Engineer: The target is the RNA-binding protein Hfq from Alphaproteobacteria.

Target sequence: MVEKSKNVQDVFLNAIRKEKMTVTVFLVNGVKLQGIVTWFDNFSMLLRRESHVQLVYKHAISTIMPGGPLNLNDSEDDADATSSDAE

Starting minibinder: SSEEYEKAYEEMKREAKRIIEEAEREGISNDETLRRLLRAGRRIAREYGVPEPLRRWVLAFLFQ

Analyst: Every structure and outcome here is a computational prediction, and none is a laboratory measurement.

Engineer: What does F61R do to the binder?

Analyst: It ranks lower, so the starting design remains the incumbent. Phe61, in helix 3, only grazes the target's Ser5, yet with arginine there the binder has no reliable pose. So faint a contact doesn't explain the drop.

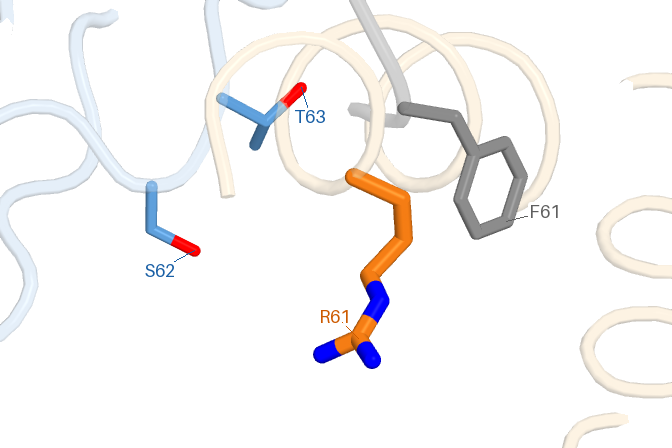
F61R overlaid on the earlier pose near target Ser62 and Thr63, with the old side chain gray, the new one orange and target residues blue. Here and below, any dashes link polar atoms that lie close in one sampled model; only those that persist from model to model count as bonds in the text.

Engineer: And R56H+L62M?

Analyst: That ranks level with the incumbent and is not kept. Arg56 only brushes target Met65, whereas His56 lies against Hfq's Pro66, Gly68 and Pro69. Met62 preserves leucine's contacts with target Val8 and Gln9 and adds a backbone hydrogen bond to Ser5, to no net advantage.

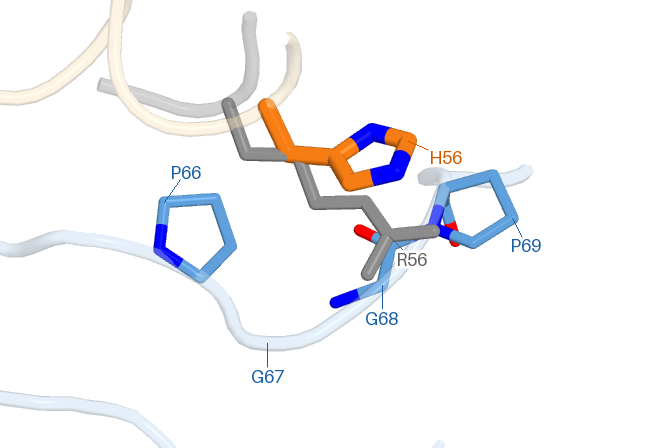
R56H near target Pro66, Gly68 and Pro69, with the old binder laid onto the new pose.

Engineer: How does S29A+N30S fare?

Analyst: The ranking hardly moves, and the incumbent stays. Binder position 29 remains peripheral. Ser30 still rests on target Asn7 and Val8 but lacks asparagine's hydrogen bond to Lys4. In the shifted pose, binder Thr33 leaves that lysine while Ala23 and Glu24 engage it, which may compensate.

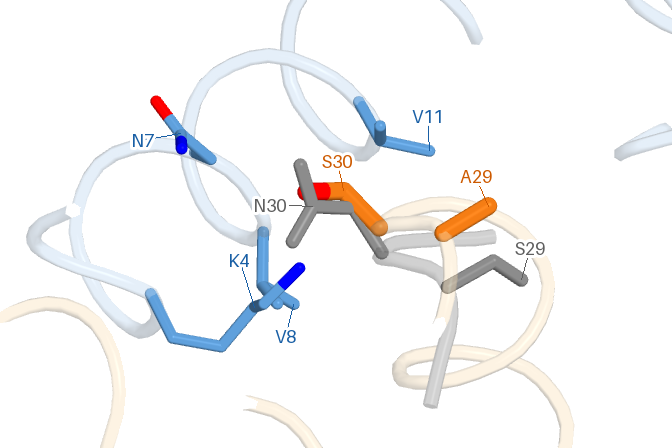
S29A+N30S beside target Lys4, Asn7, Val8 and Val11.

Engineer: What about L62K+F63Y?

Analyst: It is computed to be unfavorable, with no dependable pose. Leu62 ordinarily covers target Val8 and Gln9, and Phe63 sits among Hfq's Gln9, Phe12, Ile61 and Ile64. A charge or a hydroxyl could be costly to bury on this largely nonpolar surface, but the two effects can't be separated.

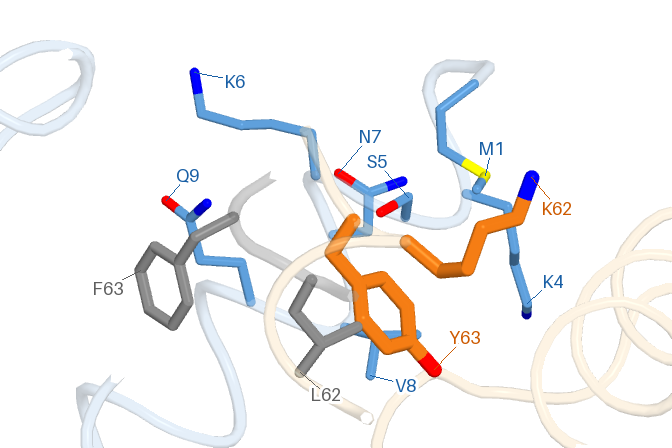
L62K+F63Y overlaid on the earlier pose, with target residues including Ser5, Val8 and Gln9.

Engineer: Where does N30D+W57Y rank?

Analyst: About even, so neither substitution is kept. Asp30 turns the hydrogen bond with target Lys4 into a salt bridge and stays against Asn7, but loses Val8. Tyr57, like the tryptophan, only skims target Thr63. The cost of shedding water may offset the new charge pairing.

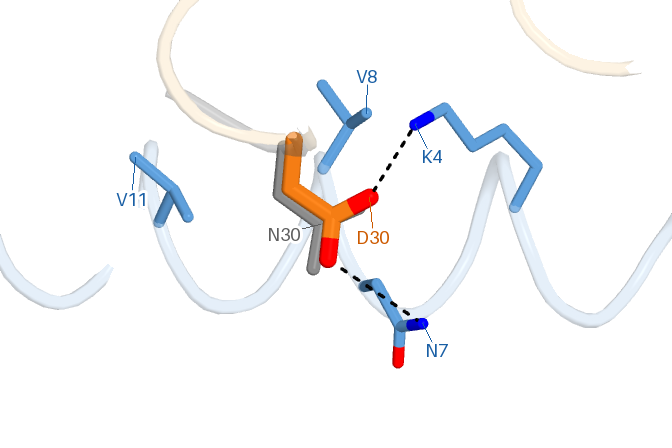
N30D with target Lys4, Asn7, Val8 and Val11.

Engineer: And A23W+N30D?

Analyst: This variant ranks lower and can't be placed with confidence. Ala23 sits at the edge of target Lys4, to which binder Asn30 hydrogen-bonds. Since Asp30 is tolerated in the previous variant, the likelier cause is tryptophan crowding the lysine's surroundings.

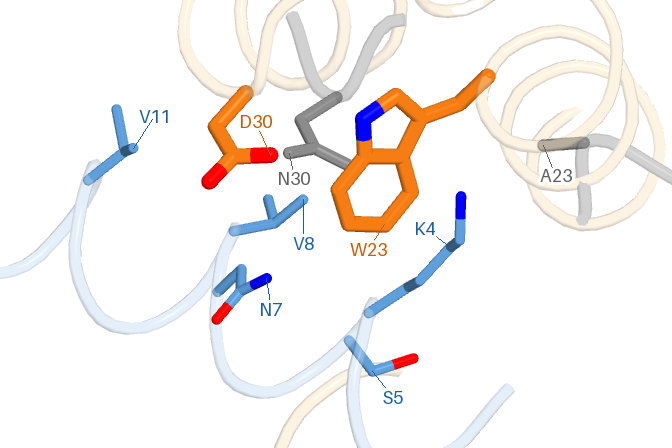
A23W+N30D near target Lys4, Ser5, Asn7 and Val8.

Engineer: What happens with A60H?

Analyst: It is computed to be neutral and is set aside. Ala60's backbone hydrogen bond to target Thr63 gives way to histidine packing against the same residue. Elsewhere, binder Arg35 gains a salt bridge with target Asp74. The exchanges appear to balance.

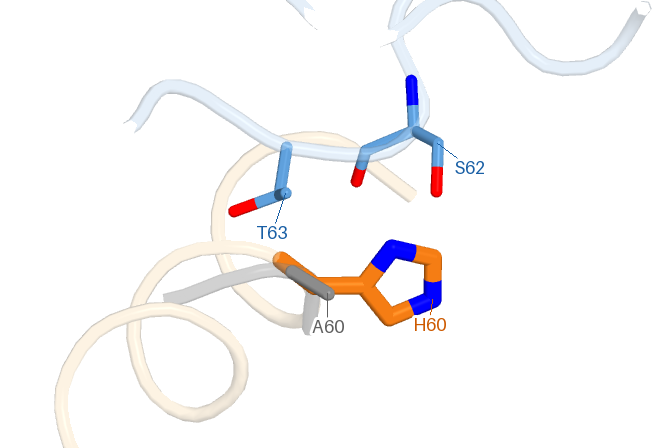
A60H beside target Ser62 and Thr63.

Engineer: And combined, as A60H+Q64L?

Analyst: Again the rank is about the same, and the incumbent stands. Gln64 scarcely reaches target Ile61 and Ser62, while Leu64 settles on Hfq's Gln9, Phe12 and Ile64. The binder shifts, with His60 trading the bond to target Thr63 for contact with Phe12, and Trp57 meeting target Met65. The extra packing brings no predicted gain.

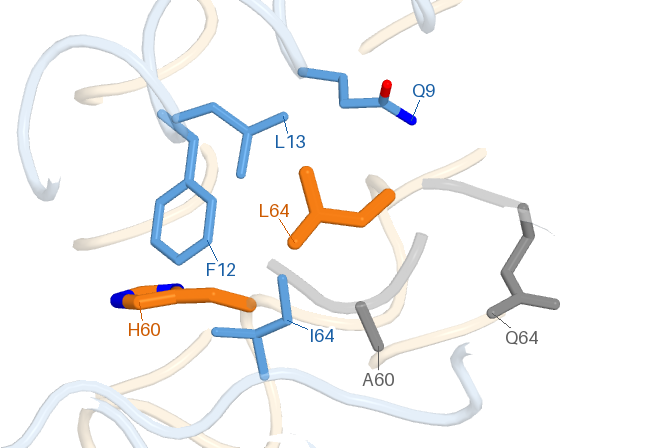
A60H+Q64L near target Gln9, Phe12 and Ile64, with the old binder laid onto the new pose.

Engineer: How about L59N+F63N?

Analyst: It ranks lower, and no trustworthy pose emerges. Leu59 and Phe63 both press on target Phe12, with Phe63 also reaching Hfq's Ile61 and Ile64. Small, polar asparagines probably cover that hydrophobic patch poorly.

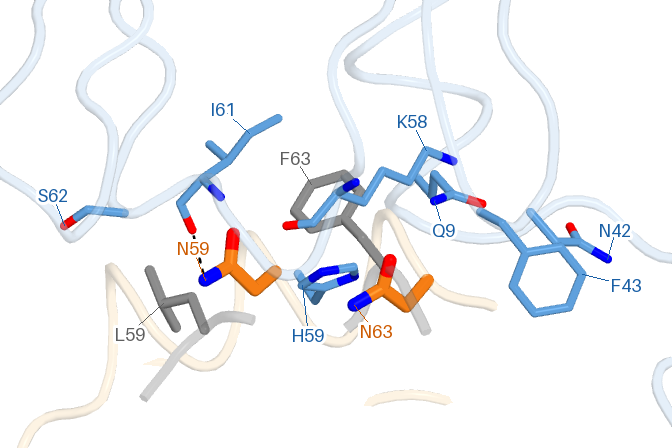
L59N+F63N with target residues including Gln9, Ile61 and Ser62.

Engineer: What does R56P+L59W give?

Analyst: A near tie, leaving the incumbent in place. Pro56 rests on target Met65, which arginine hardly reaches, and its backbone hydrogen-bonds to Thr63. Trp59 keeps leucine's contact with target Phe12 and extends to Pro66 and Leu70. The pose shifts, and binder Leu62 also meets Phe12. These contacts don't explain the unchanged rank.

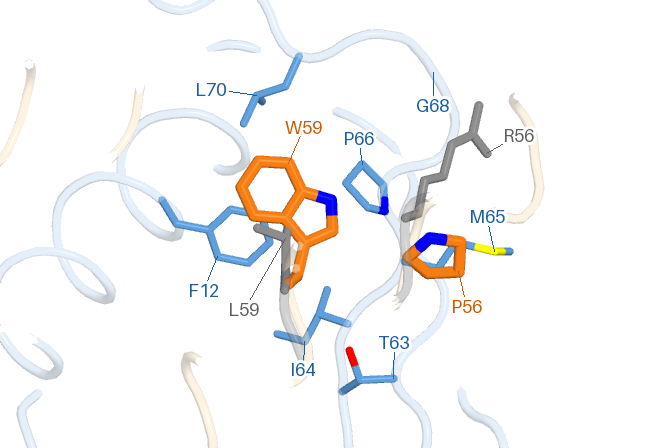
R56P+L59W with target Phe12, Thr63, Met65, Pro66 and Leu70.

Engineer: And I20L+R56Y?

Analyst: That ranks far higher and becomes the incumbent. In helix 1, Leu20 lies against target Met1 and Ser5, where isoleucine met Lys4. In helix 3, Tyr56 replaces arginine's glancing contact with packing on target Met65 and Pro66, plus a backbone hydrogen bond to Thr63. An aromatic ring plausibly suits those nonpolar methionine and proline surfaces. Pro56 makes that hydrogen bond too without a gain, so the bond alone seems insufficient. Neither substitution can be credited separately.

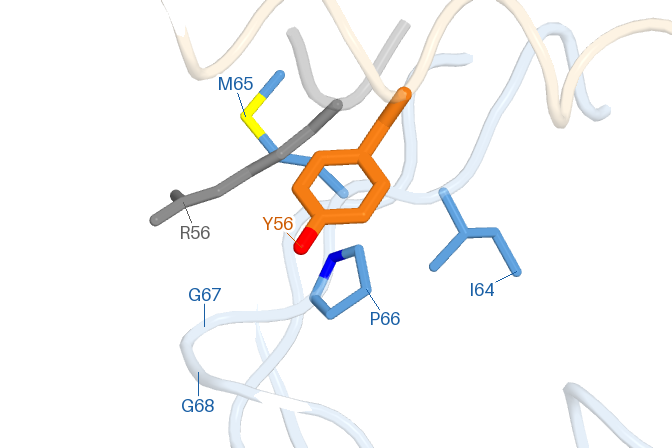
R56Y beside target Ile64, Met65 and Pro66.

Engineer: What about F61P?

Analyst: It is computed to be favorable and is carried forward. Where Phe61 only brushes target Ser5, the backbone of Pro61 hydrogen-bonds to it. Proline restricts the backbone and may orient its carbonyl toward the serine. Arginine, which ranks lower at this position, offers no such restraint.

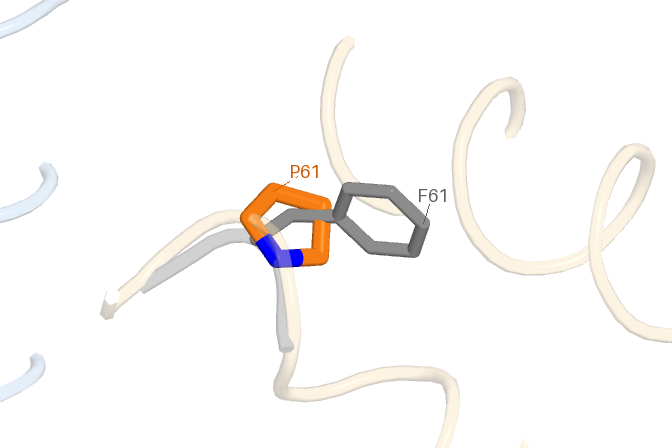
F61P, with no target residue near enough to be drawn.

Engineer: How does I28Q+T33W compare?

Analyst: It ranks far lower, without a credible pose. In the incumbent, the loop backbone at Ile28 hydrogen-bonds to target Lys4, while Thr33 in helix 2 fits against that lysine and target Val8. Tryptophan may be too large for the space, and glutamine may unsettle the loop.

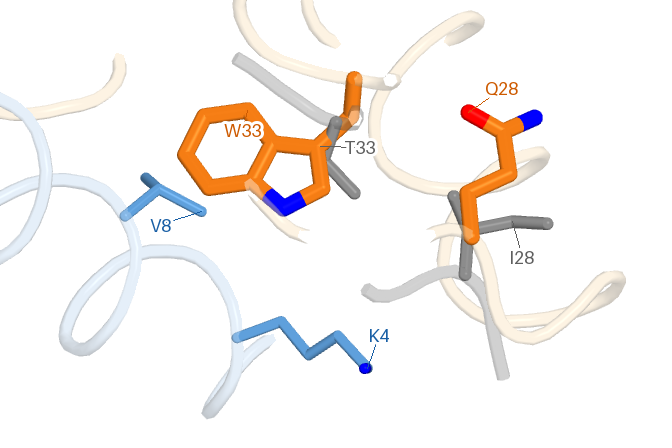
I28Q+T33W near target Lys4 and Val8.

Engineer: And E21F+Q64W?

Analyst: The pair is computed to be unfavorable. Glu21 lightly touches target Met1, and Gln64 hydrogen-bonds to the backbone of target Ile61. Neither aromatic replacement finds a lasting contact, so the variant may be giving up a polar bond for nothing in return.

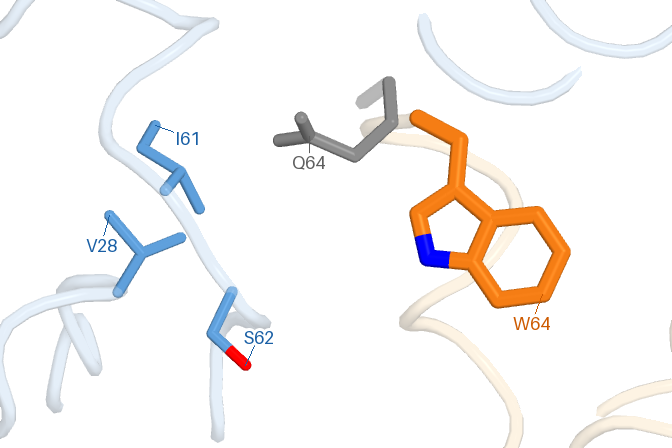
Q64W with target Val28, Ile61 and Ser62.

Engineer: What comes of Y56M+A60N?

Analyst: It ranks far below the incumbent. Met56 touches target Thr63, Ile64 and Met65, but lacks Tyr56's backbone hydrogen bond and its contact with Pro66. Asn60 leans on target Ser62, which alanine only grazes. Binder Pro61 also loses its bond to target Ser5, and binder Phe63 comes away from Thr63, suggesting a disturbance along helix 3.

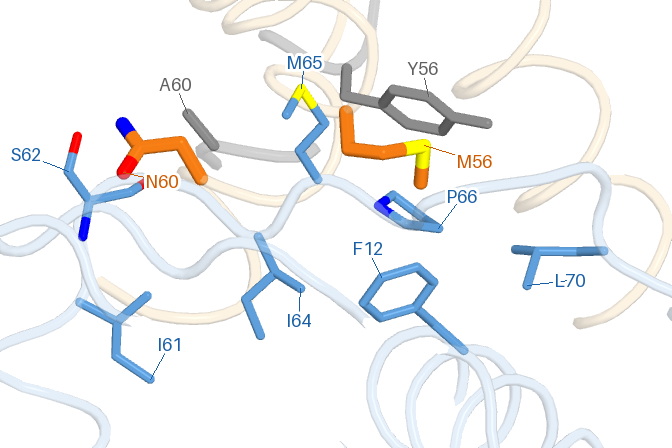
Y56M+A60N with target residues including Ser62, Ile64, Met65 and Pro66.

Engineer: And L34W+Y56N?

Analyst: That is computed to be strongly unfavorable, and its placement is uncertain. Leu34, in helix 2, nestles among target Val8, Val11, Phe12 and Leu72, a site tryptophan may overfill. Asn56 offers little nonpolar surface for target Met65 and Pro66. Either substitution could be responsible.

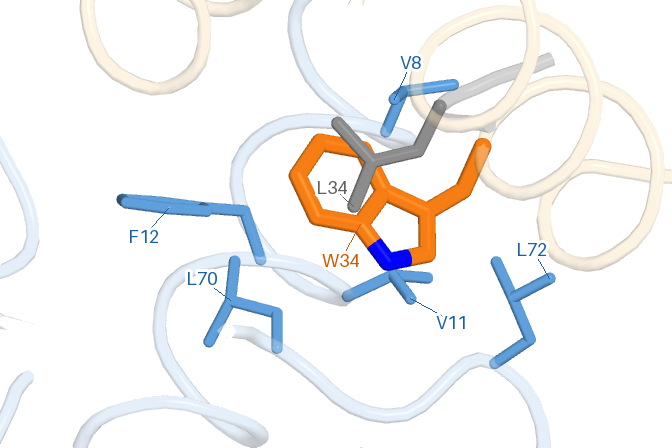
L34W among target Val8, Val11, Phe12, Leu70 and Leu72.

Engineer: Where does K17R+D31V land?

Analyst: It ranks higher, and both substitutions join the incumbent. Lys17 scarcely meets target Met1, and Arg17 has no persistent partner on Hfq. Asp31 only skims target Val11 and Leu72, whereas Val31 sits against Val11 and Asp77. Valine may add hydrophobic contact while removing a negative charge near that aspartate, though its effect isn't isolated.

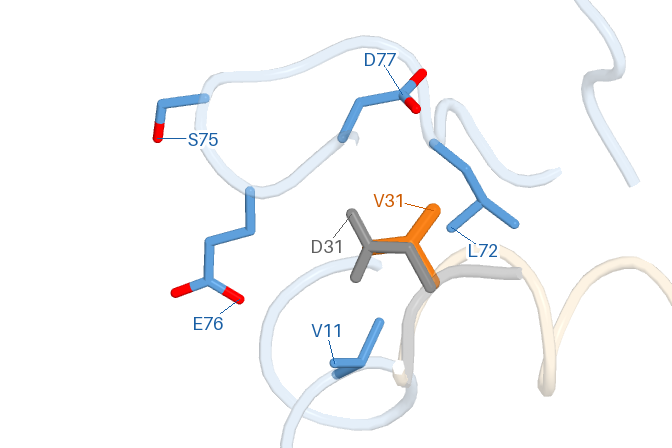
D31V near target Val11, Leu72 and Asp77.

Engineer: What about N30D+P53S?

Analyst: Its rank is essentially unchanged, so it isn't adopted. Asp30 again replaces a hydrogen bond to target Lys4 with a salt bridge, and binder Thr33 gains a hydrogen bond to that lysine. Ser53, like proline, hardly reaches target Met65. Meanwhile Val31 loses target Asp77 and Pro61 its bond to target Ser5, perhaps cancelling any benefit.

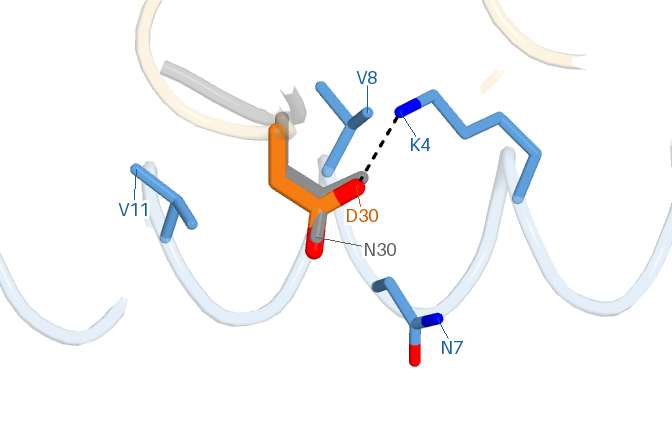
N30D beside target Lys4, Asn7, Val8 and Val11.

Engineer: And L38F+F63H?

Analyst: This variant ranks far lower. Binder position 38 moves from target Glu87 to Phe12, Leu70 and Leu72. His63 touches target Val28 and Ile61, bonding to the latter's backbone, but abandons phenylalanine's contacts with Gln9, Phe12, Thr63 and Ile64. The shifted pose adds some packing elsewhere, yet breaks the backbone bonds from binder Tyr56 and Pro61 and takes Leu62 off target Val8. The more polar ring may anchor helix 3 poorly, or the larger Phe38 may displace it.

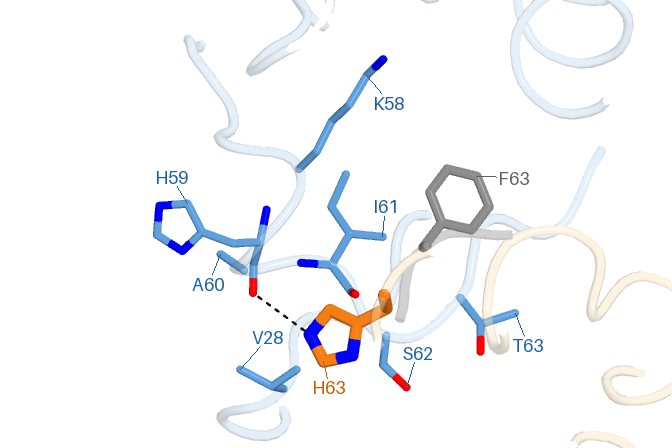
F63H with target residues including Val28, Ile61 and Thr63.

Engineer: Which design ranks highest overall?

Analyst: The one carrying K17R+I20L+D31V+R56Y+F61P. It ranks far higher than the start, and its interface is predicted with confidence.

Final sequence: SSEEYEKAYEEMKREARRILEEAEREGISNVETLRRLLRAGRRIAREYGVPEPLRYWVLAPLFQ

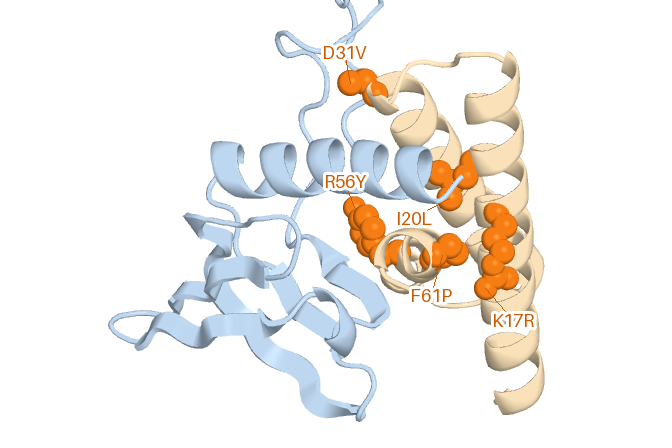
The whole final complex, with Hfq pale blue, the binder pale orange and side chains that differ from the start as orange spheres.

Engineer: So what does this target want from a binder?

Analyst: The predictions favor hydrophobic side chains over Hfq's Val8, Val11, Phe12, Ile61 and Ile64, supplied by binder Leu34, Leu59, Leu62 and Phe63, with Val31 alongside. They favor proline at binder position 61, bonding through its backbone to target Ser5. They also favor an aromatic Tyr56 on target Met65 and Pro66 together with Leu20 on target Met1 and Ser5, although these two, like Val31, are supported only by paired substitutions.

Around target Lys4, the modelled interface uses the binder's Ile28 backbone and compact polar residues at 30 and 33, and a salt bridge shows no clear advantage. Binder Gln64 adds a hydrogen bond to the target's backbone.

The predictions argue against arginine at binder position 61 and, with the same caution about pairs, against tryptophan at 23, 33, 34 or 64, lysine at 62, more polar replacements for Phe63, and methionine or asparagine in place of Tyr56. Extra contacts alone often leave the ranking where it is.